Mutating a minibinder against nucleoid-associated protein CMP61_06125

The target was nucleoid-associated protein CMP61_06125 from a Flavobacteriales bacterium.

Target sequence: MFGDMMGKLQEAQQKMEEVKDKLDAISVVGEAQGVKVVVNGNKVVTAIDIPQMIIDDRDKEQIEDLLLLALNRGLESADKVAQSEGASAMKGMLPNIPGL

Starting binder sequence: SNPNLVLVQVERGTATNKKGESVEFINYVFLDKLIGLYRINIIVDGKVKKYVAEDPSNDILQHVVKDGMAKDEGEIAEVARELLEEHPPV

Co-folded model of the target and the binder:
Amino acid sequence: MFGDMMGKLQEAQQKMEEVKDKLDAISVVGEAQGVKVVVNGNKVVTAIDIPQMIIDDRDKEQIEDLLLLALNRGLESADKVAQSEGASAMKGMLPNIPGL
Amino acid sequence: SNPNLVLVQVERGTATNKKGESVEFINYVFLDKLIGLYRINIIVDGKVKKYVAEDPSNDILQHVVKDGMAKDEGEIAEVARELLEEHPPV
């Protein structure tokens, strides 16, 4: 049983690396009133899009508020994506156990 | 092969690539029922870009029925199955 447990640990580590690579390739969008912030599944910010109409209003505080809101929404969604991808990867490694 | 994904929209359009050329894109919008978010697979210039968002773009919302790709919810799922086999998600 000890050697079987080491093999399962190595498989889990490999799956975690695969999940990290997969999450790098998923773009998660947070939005507030047209302002968009894109983060990847590992919570790296990759893009910001501020509509020109928002820029033309020349309201610095509004821009900052909308960016914060969009970013935090994107990060929250990225958390859900990362948890879902990680849980899926770990379930595929479990033996067929009734009730799990 | 993700049973929590439901195709809710397919959108087609054109985009400009890095060379300034007009190319077609196809957006597949799925609702991921497990996390309550939309997964959007955009196929442009032979590459798949994968997005997740709380709200699909408004230009996506009307296309499946109006473009004649599907006539109801069941047909949307069939179209999605065919397109997913050709362009699988991550």
């Amino acid at each position: 049983m000890f050697g079987d447990m080491m093999g399962k640990l190595q498989e889990a580590q490999q799956k975690m690396e695969e999940v990290k690579d997969k999450l790098d390739a998923i773009s998660v969008v947070g939005e507030a009133q047209g302002v968009k912030v894109v983060v990847n599944g590992n919570k790296v910010v990759t893009a910001i899009d501020i509509p020109q109409m928002i820029i033309d209003d020349r309201d610095k505080e509004q821009i900052e508020d909308l960016l914060l809101l969009a970013l935090n929404r994107g990060l929250e969604s990225a958390d859900k994506v990362a948890q879902s991808e990680g849980a899926s990867a770990m379930k595929g490694m479990l033996p067929n156990i009734p009730g799990l | 092969s993700n049973p929590n994904l439901v195709l809710v929209q397919v959108e087609r359009g054109t985009a400009t690539n890095k060379k300034g050329e007009s190319v077609e894109f196809i957006n597949y919008v799925f609702l991921d029922k497990l996390i309550g978010l939309y997964r959007i697979n955009i196929i442009v210039d032979g590459k798949v870009k994968k997005y997740v968002a709380e709200d699909p773009s408004n230009d996506i919302l009307q296309h499946v029925v109006k473009d004649g790709m599907a006539k109801d919810e069941g047909e949307i799922a069939e179209v999605a199955r065919e397109l997913l086999e050709e362009h699988p998600p991550v």

All structures and binding effects described here were computed, and none has been tested by experiment.

1. V6I/I35L scored far below the starting design. In a binder loop, I35 had rested against the target's helical K80 and V81, while the binder's V6 had no steady contact. The mutant could not be placed reliably on the target. Leucine branches farther from the backbone than isoleucine and may have fitted that patch poorly, though V6I could also have contributed.

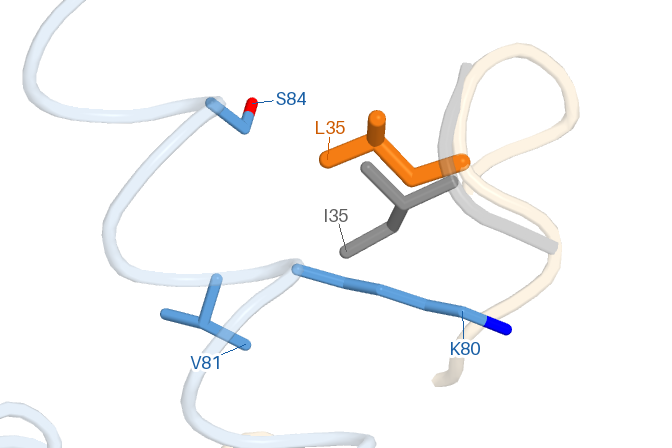
I35L overlaid on the earlier pose beside target K80, V81 and S84, with the old side chain gray, the new one orange and target residues blue. Dashes in these pictures mark polar contacts in a single prediction; the discussion ignores those that don't recur across predictions.

2. H63F was strongly disfavored by the calculation relative to the start, and its binding pose was uncertain. H63, in the binder's first helix, had made no lasting contact with the target, so the contacts did not explain the loss.

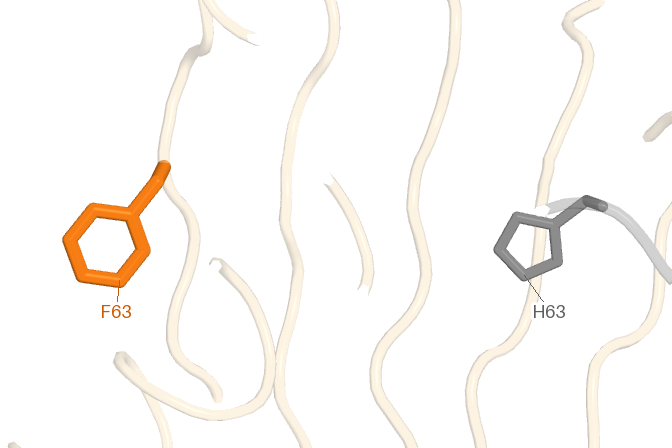
H63F overlaid on the earlier pose, with no target residue close enough to draw.

3. R39N/V52M came out far behind the start in the prediction, with no dependable pose. R39, on the binder's third strand, had formed a salt bridge with target E85, which short, neutral asparagine cannot make. V52, on the fourth strand, had made backbone hydrogen bonds to target S27 and V29 while nestling against V28 and V81. A longer methionine may have disturbed that strand pairing.

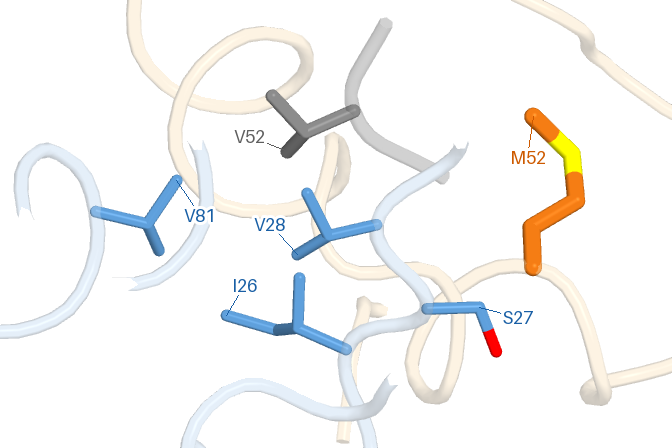
V52M overlaid on the earlier pose, among target I26, S27, V28 and V81.

4. L37I was expected to be a much weaker binder than the start. L37, on the binder's third strand, had lain against S77 and K80 of the target helix, and the mutant had no clear binding mode. Since the two side chains match in size, this single mutation suggested that shape mattered, either for helix packing or for the binder's own fold.

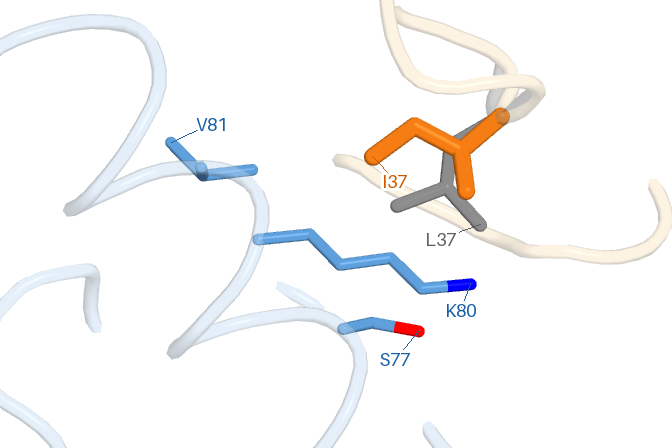
L37I beside target S77, K80 and V81.

5. V52A/V90A scored far below the start and could not be docked with confidence. The binder's terminal V90 had no steady contact, making V52A the likelier cause. Alanine keeps the backbone groups needed for strand pairing but would fill less of the hydrophobic space between target V28 and V81.

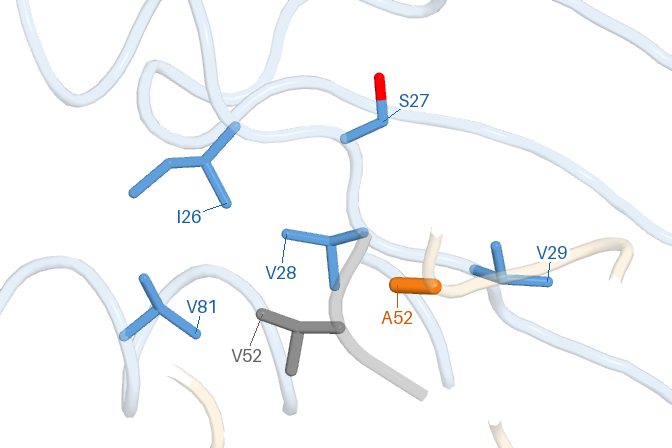
V52A overlaid on the earlier pose, near target S27, V28, V29 and V81.

6. R39K/Y51L fell far behind the start in the prediction, leaving the pose unresolved. Lysine kept the positive charge of binder R39 but may have lacked the reach or geometry to pair with target E85. Leucine also removed the fourth-strand aromatic ring that had leaned on target S27, so either mutation could have been responsible.

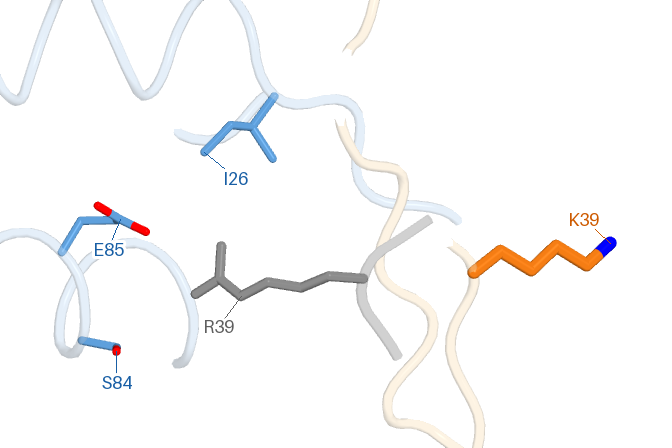
R39K overlaid on the earlier pose, near target I26, S84 and E85.

7. K50H/V52Y scored below the start. The binder's Y52 kept the backbone bonds to target S27 and V29 and reached I26 as well as V28 and V81, but the pose shifted. Binder K50 had shared a backbone hydrogen bond with target S27, whereas H50 only grazed A25 and S27. Although binder Y51 gained contact with target V29, the salt bridge to target E85 was lost, and binder D55 approached the like-charged target E31. The added bulk apparently cost more than it gained.

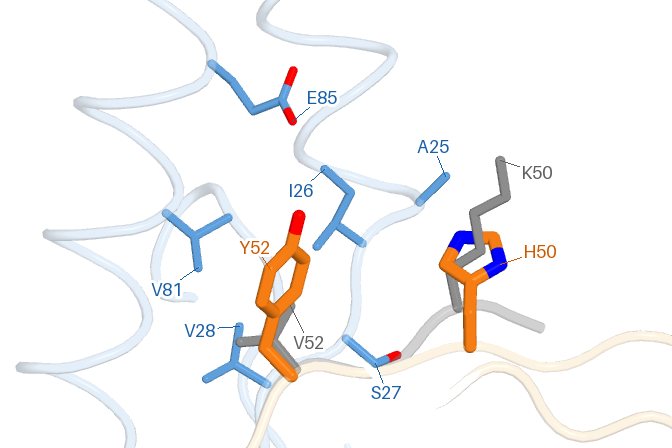
K50H/V52Y with target A25, I26, S27, V28, V81 and E85.

8. V52M/E54Y was heavily disfavored by the calculation, and the start remained the running best. E54, in a binder loop, had only brushed target R73 and S77. As with the earlier mutant carrying M52, no reliable pose emerged, which hinted at a poor fit for methionine without isolating it.

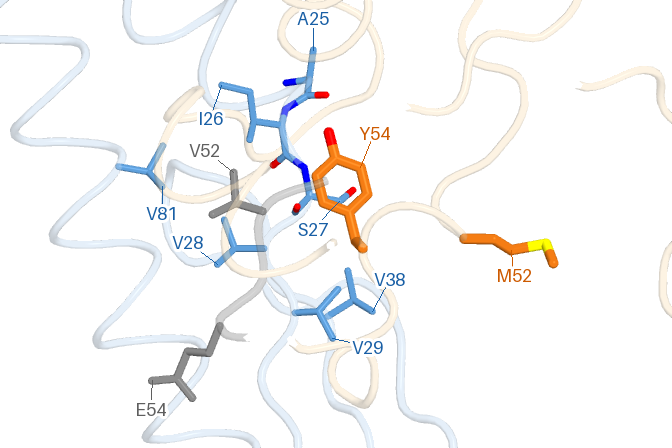
V52M/E54Y overlaid on the earlier pose, with target residues including S27, V28, V29 and V81.

9. I26T/K50Y came out ahead in the prediction and became the running best. On the binder's fourth strand, Y50 retained the backbone bond to target S27 and added packing against target I26. The binder's own position 26, on its second strand, made no steady contact before or after. An aromatic ring covering a hydrophobic side chain was the more plausible source of the gain, although the mutations were not tested separately.

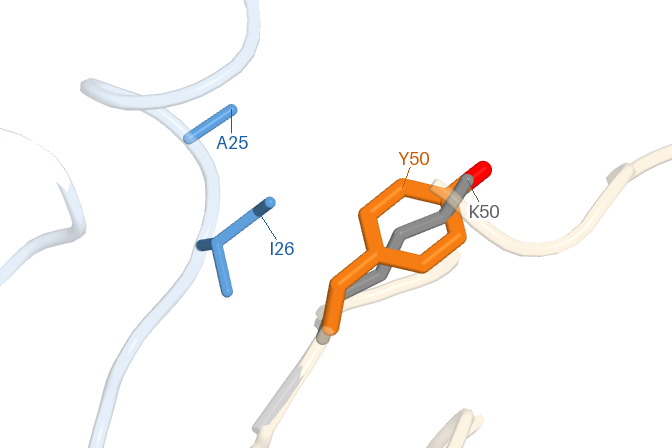
K50Y beside target A25 and I26.

10. Y51Q/V52A scored far below the new running best, with no trustworthy placement. Binder Y51 had touched target S27, and binder V52 had packed against target V28 and V81. Shrinking both probably left the paired strand with too little side-chain support.

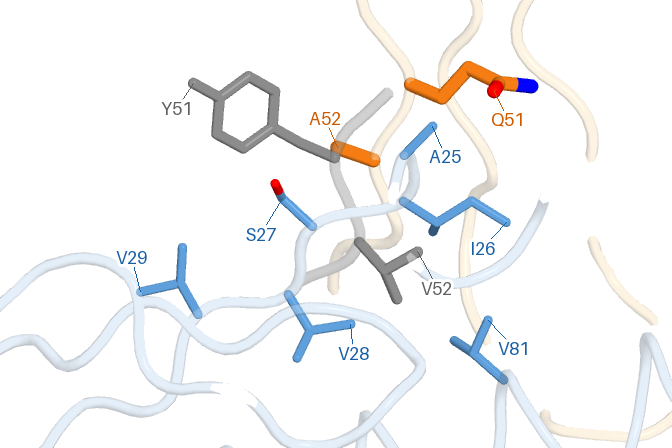
Y51Q/V52A with target A25, I26, S27, V28, V29 and V81.

11. L37I/I60M was expected to bind much more weakly than the running best, and its pose was uncertain. I60, in the binder's first helix, had only skimmed target K36, whereas binder L37 had sat against target S77 and K80. L37I had already been costly alone, so this mutant revealed little about methionine at 60.

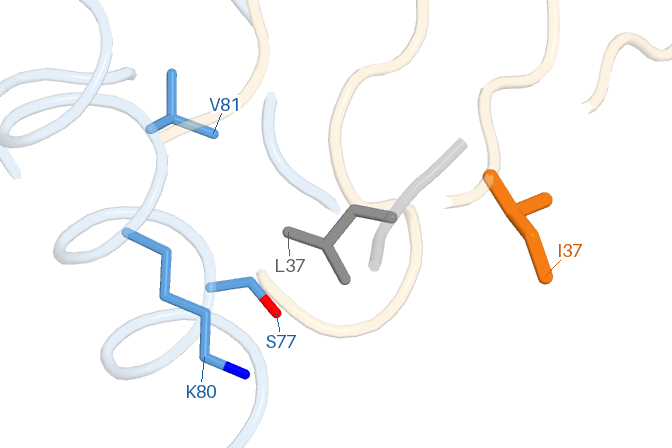
L37I overlaid on the earlier pose, beside target S77, K80 and V81.

12. I35L/V52I came out far behind the running best in the prediction and lacked a convincing pose. Both original binder residues had contacted target V81. Moving a branch at one position and adding a carbon at the other preserved hydrophobic character, so the loss suggested a patch with strict demands on shape.

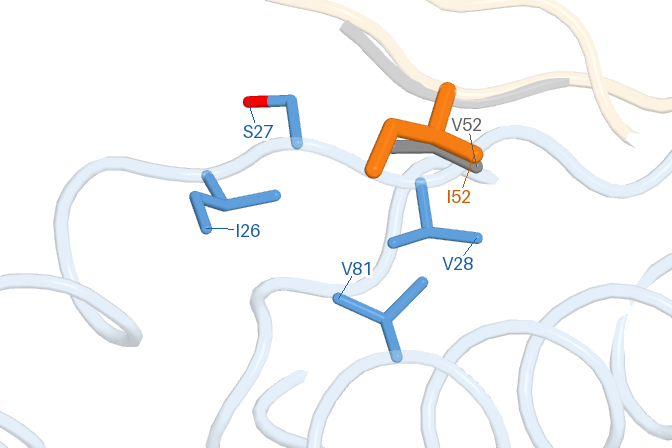
V52I among target I26, S27, V28 and V81.

13. D67N was strongly favored by the calculation over the running best and was carried forward. Neither residue at this position in the binder's first helix made a steady target contact. Elsewhere on that helix, however, I60 gained packing against target E31, and H63 against target K36. The effect seemed indirect: removing a negative charge may have helped the helix settle onto a target sheet bearing the acidic E31 and D49.

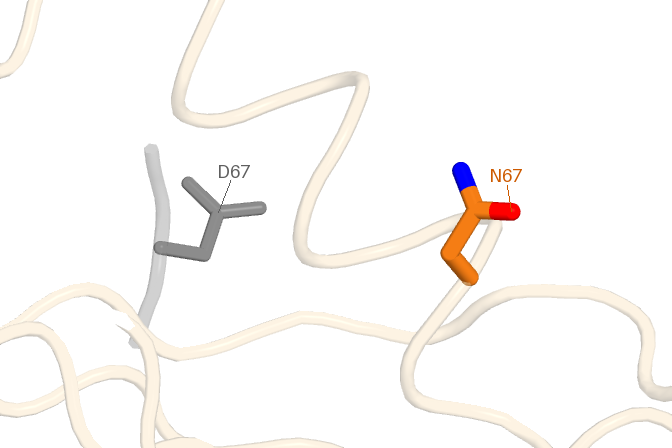
D67N with the old binder overlaid on the new pose and no target residue close enough to draw.

14. R39K/I60A scored far below the updated running best, with no well-defined complex. Lysine again replaced the binder arginine that paired with target E85, while alanine removed most of a side chain that now lay against target E31 and K36. Either mutation could have loosened the interface.

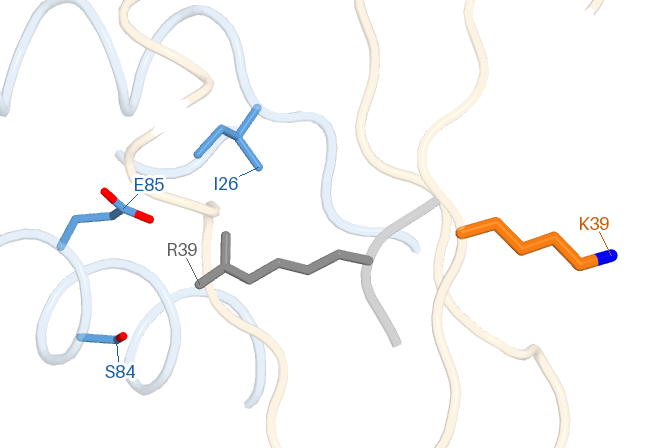
R39K overlaid on the earlier pose, with target I26, S84 and E85.

15. H63F, now made on the running best, was again strongly disfavored by the calculation and gave no reliable pose. This time binder H63 had been in contact with target V29 and K36. Phenylalanine is larger and lacks histidine's hydrogen-bonding nitrogens, which might suit this partly charged surface poorly. Because it also lost when H63 had no steady contact, an effect on the binder itself remained possible.

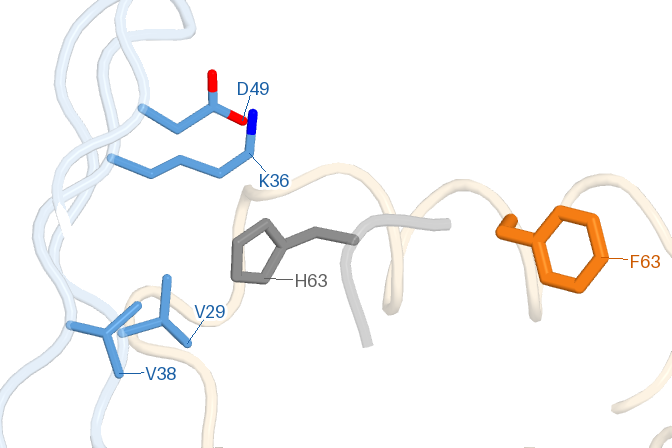
H63F overlaid on the earlier pose, near target V29, K36, V38 and D49.

16. I42L/N58D was expected to be a stronger binder than the running best and replaced it. Position 42 lay on the binder's third strand and position 58 in its first helix. Neither touched the target steadily before or after, so direct contacts did not account for the gain, and neither mutation could be credited alone.

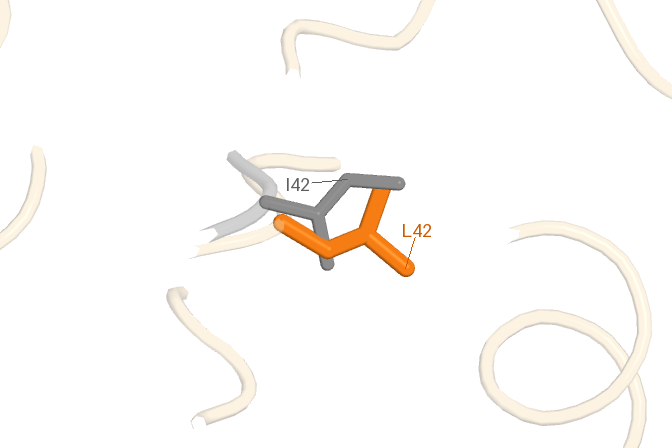
I42L, with no target residue close enough to draw.

The best design overall carried I26T/I42L/K50Y/N58D/D67N. It came out far ahead of the start in the prediction, with a confidently modeled interface.

Final binder sequence: SNPNLVLVQVERGTATNKKGESVEFTNYVFLDKLIGLYRINLIVDGKVKYYVAEDPSDDILQHVVKNGMAKDEGEIAEVARELLEEHPPV

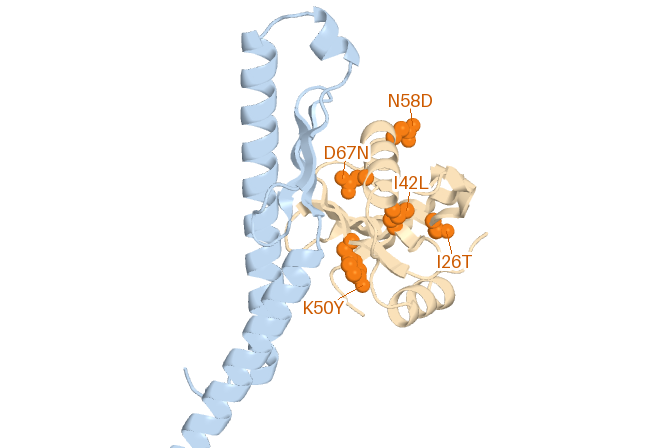
The final complex, with the target pale blue, the binder pale orange and the side chains that differ from the start as orange spheres.

The predictions favored a binder whose fourth strand paired, backbone to backbone, with target S27 and V29. On that strand, the preferred design had a compact valine at 52 against target V28 and V81, tyrosine at 50 over target I26, and tyrosine at 51 against target S27. Along the target helix, it used hydrophobic I35 and L37 to cover target S77, K80 and V81, and a long, positive R39 to pair with target E85.

The binder's first helix extended the final interface across the target sheet. Its D59 formed a salt bridge with target K36, its I60 lay against target E31 and K36, and its H63 touched target V29, K36 and V38 while hydrogen-bonding to D49. In a loop, binder K71 hydrogen-bonded to target S27. Neutral asparagine was strongly preferred to aspartate at binder position 67, despite making no steady contact.

The calculations argued most directly against L37I and H63F, each costly alone. Every mutant that altered binder I35, R39, Y51, V52 or I60 also lost, although always with a second mutation present. Even conservative swaps at these contacts looked risky, and the predicted gains came from keeping them while changing residues at the edge of the interface or outside it.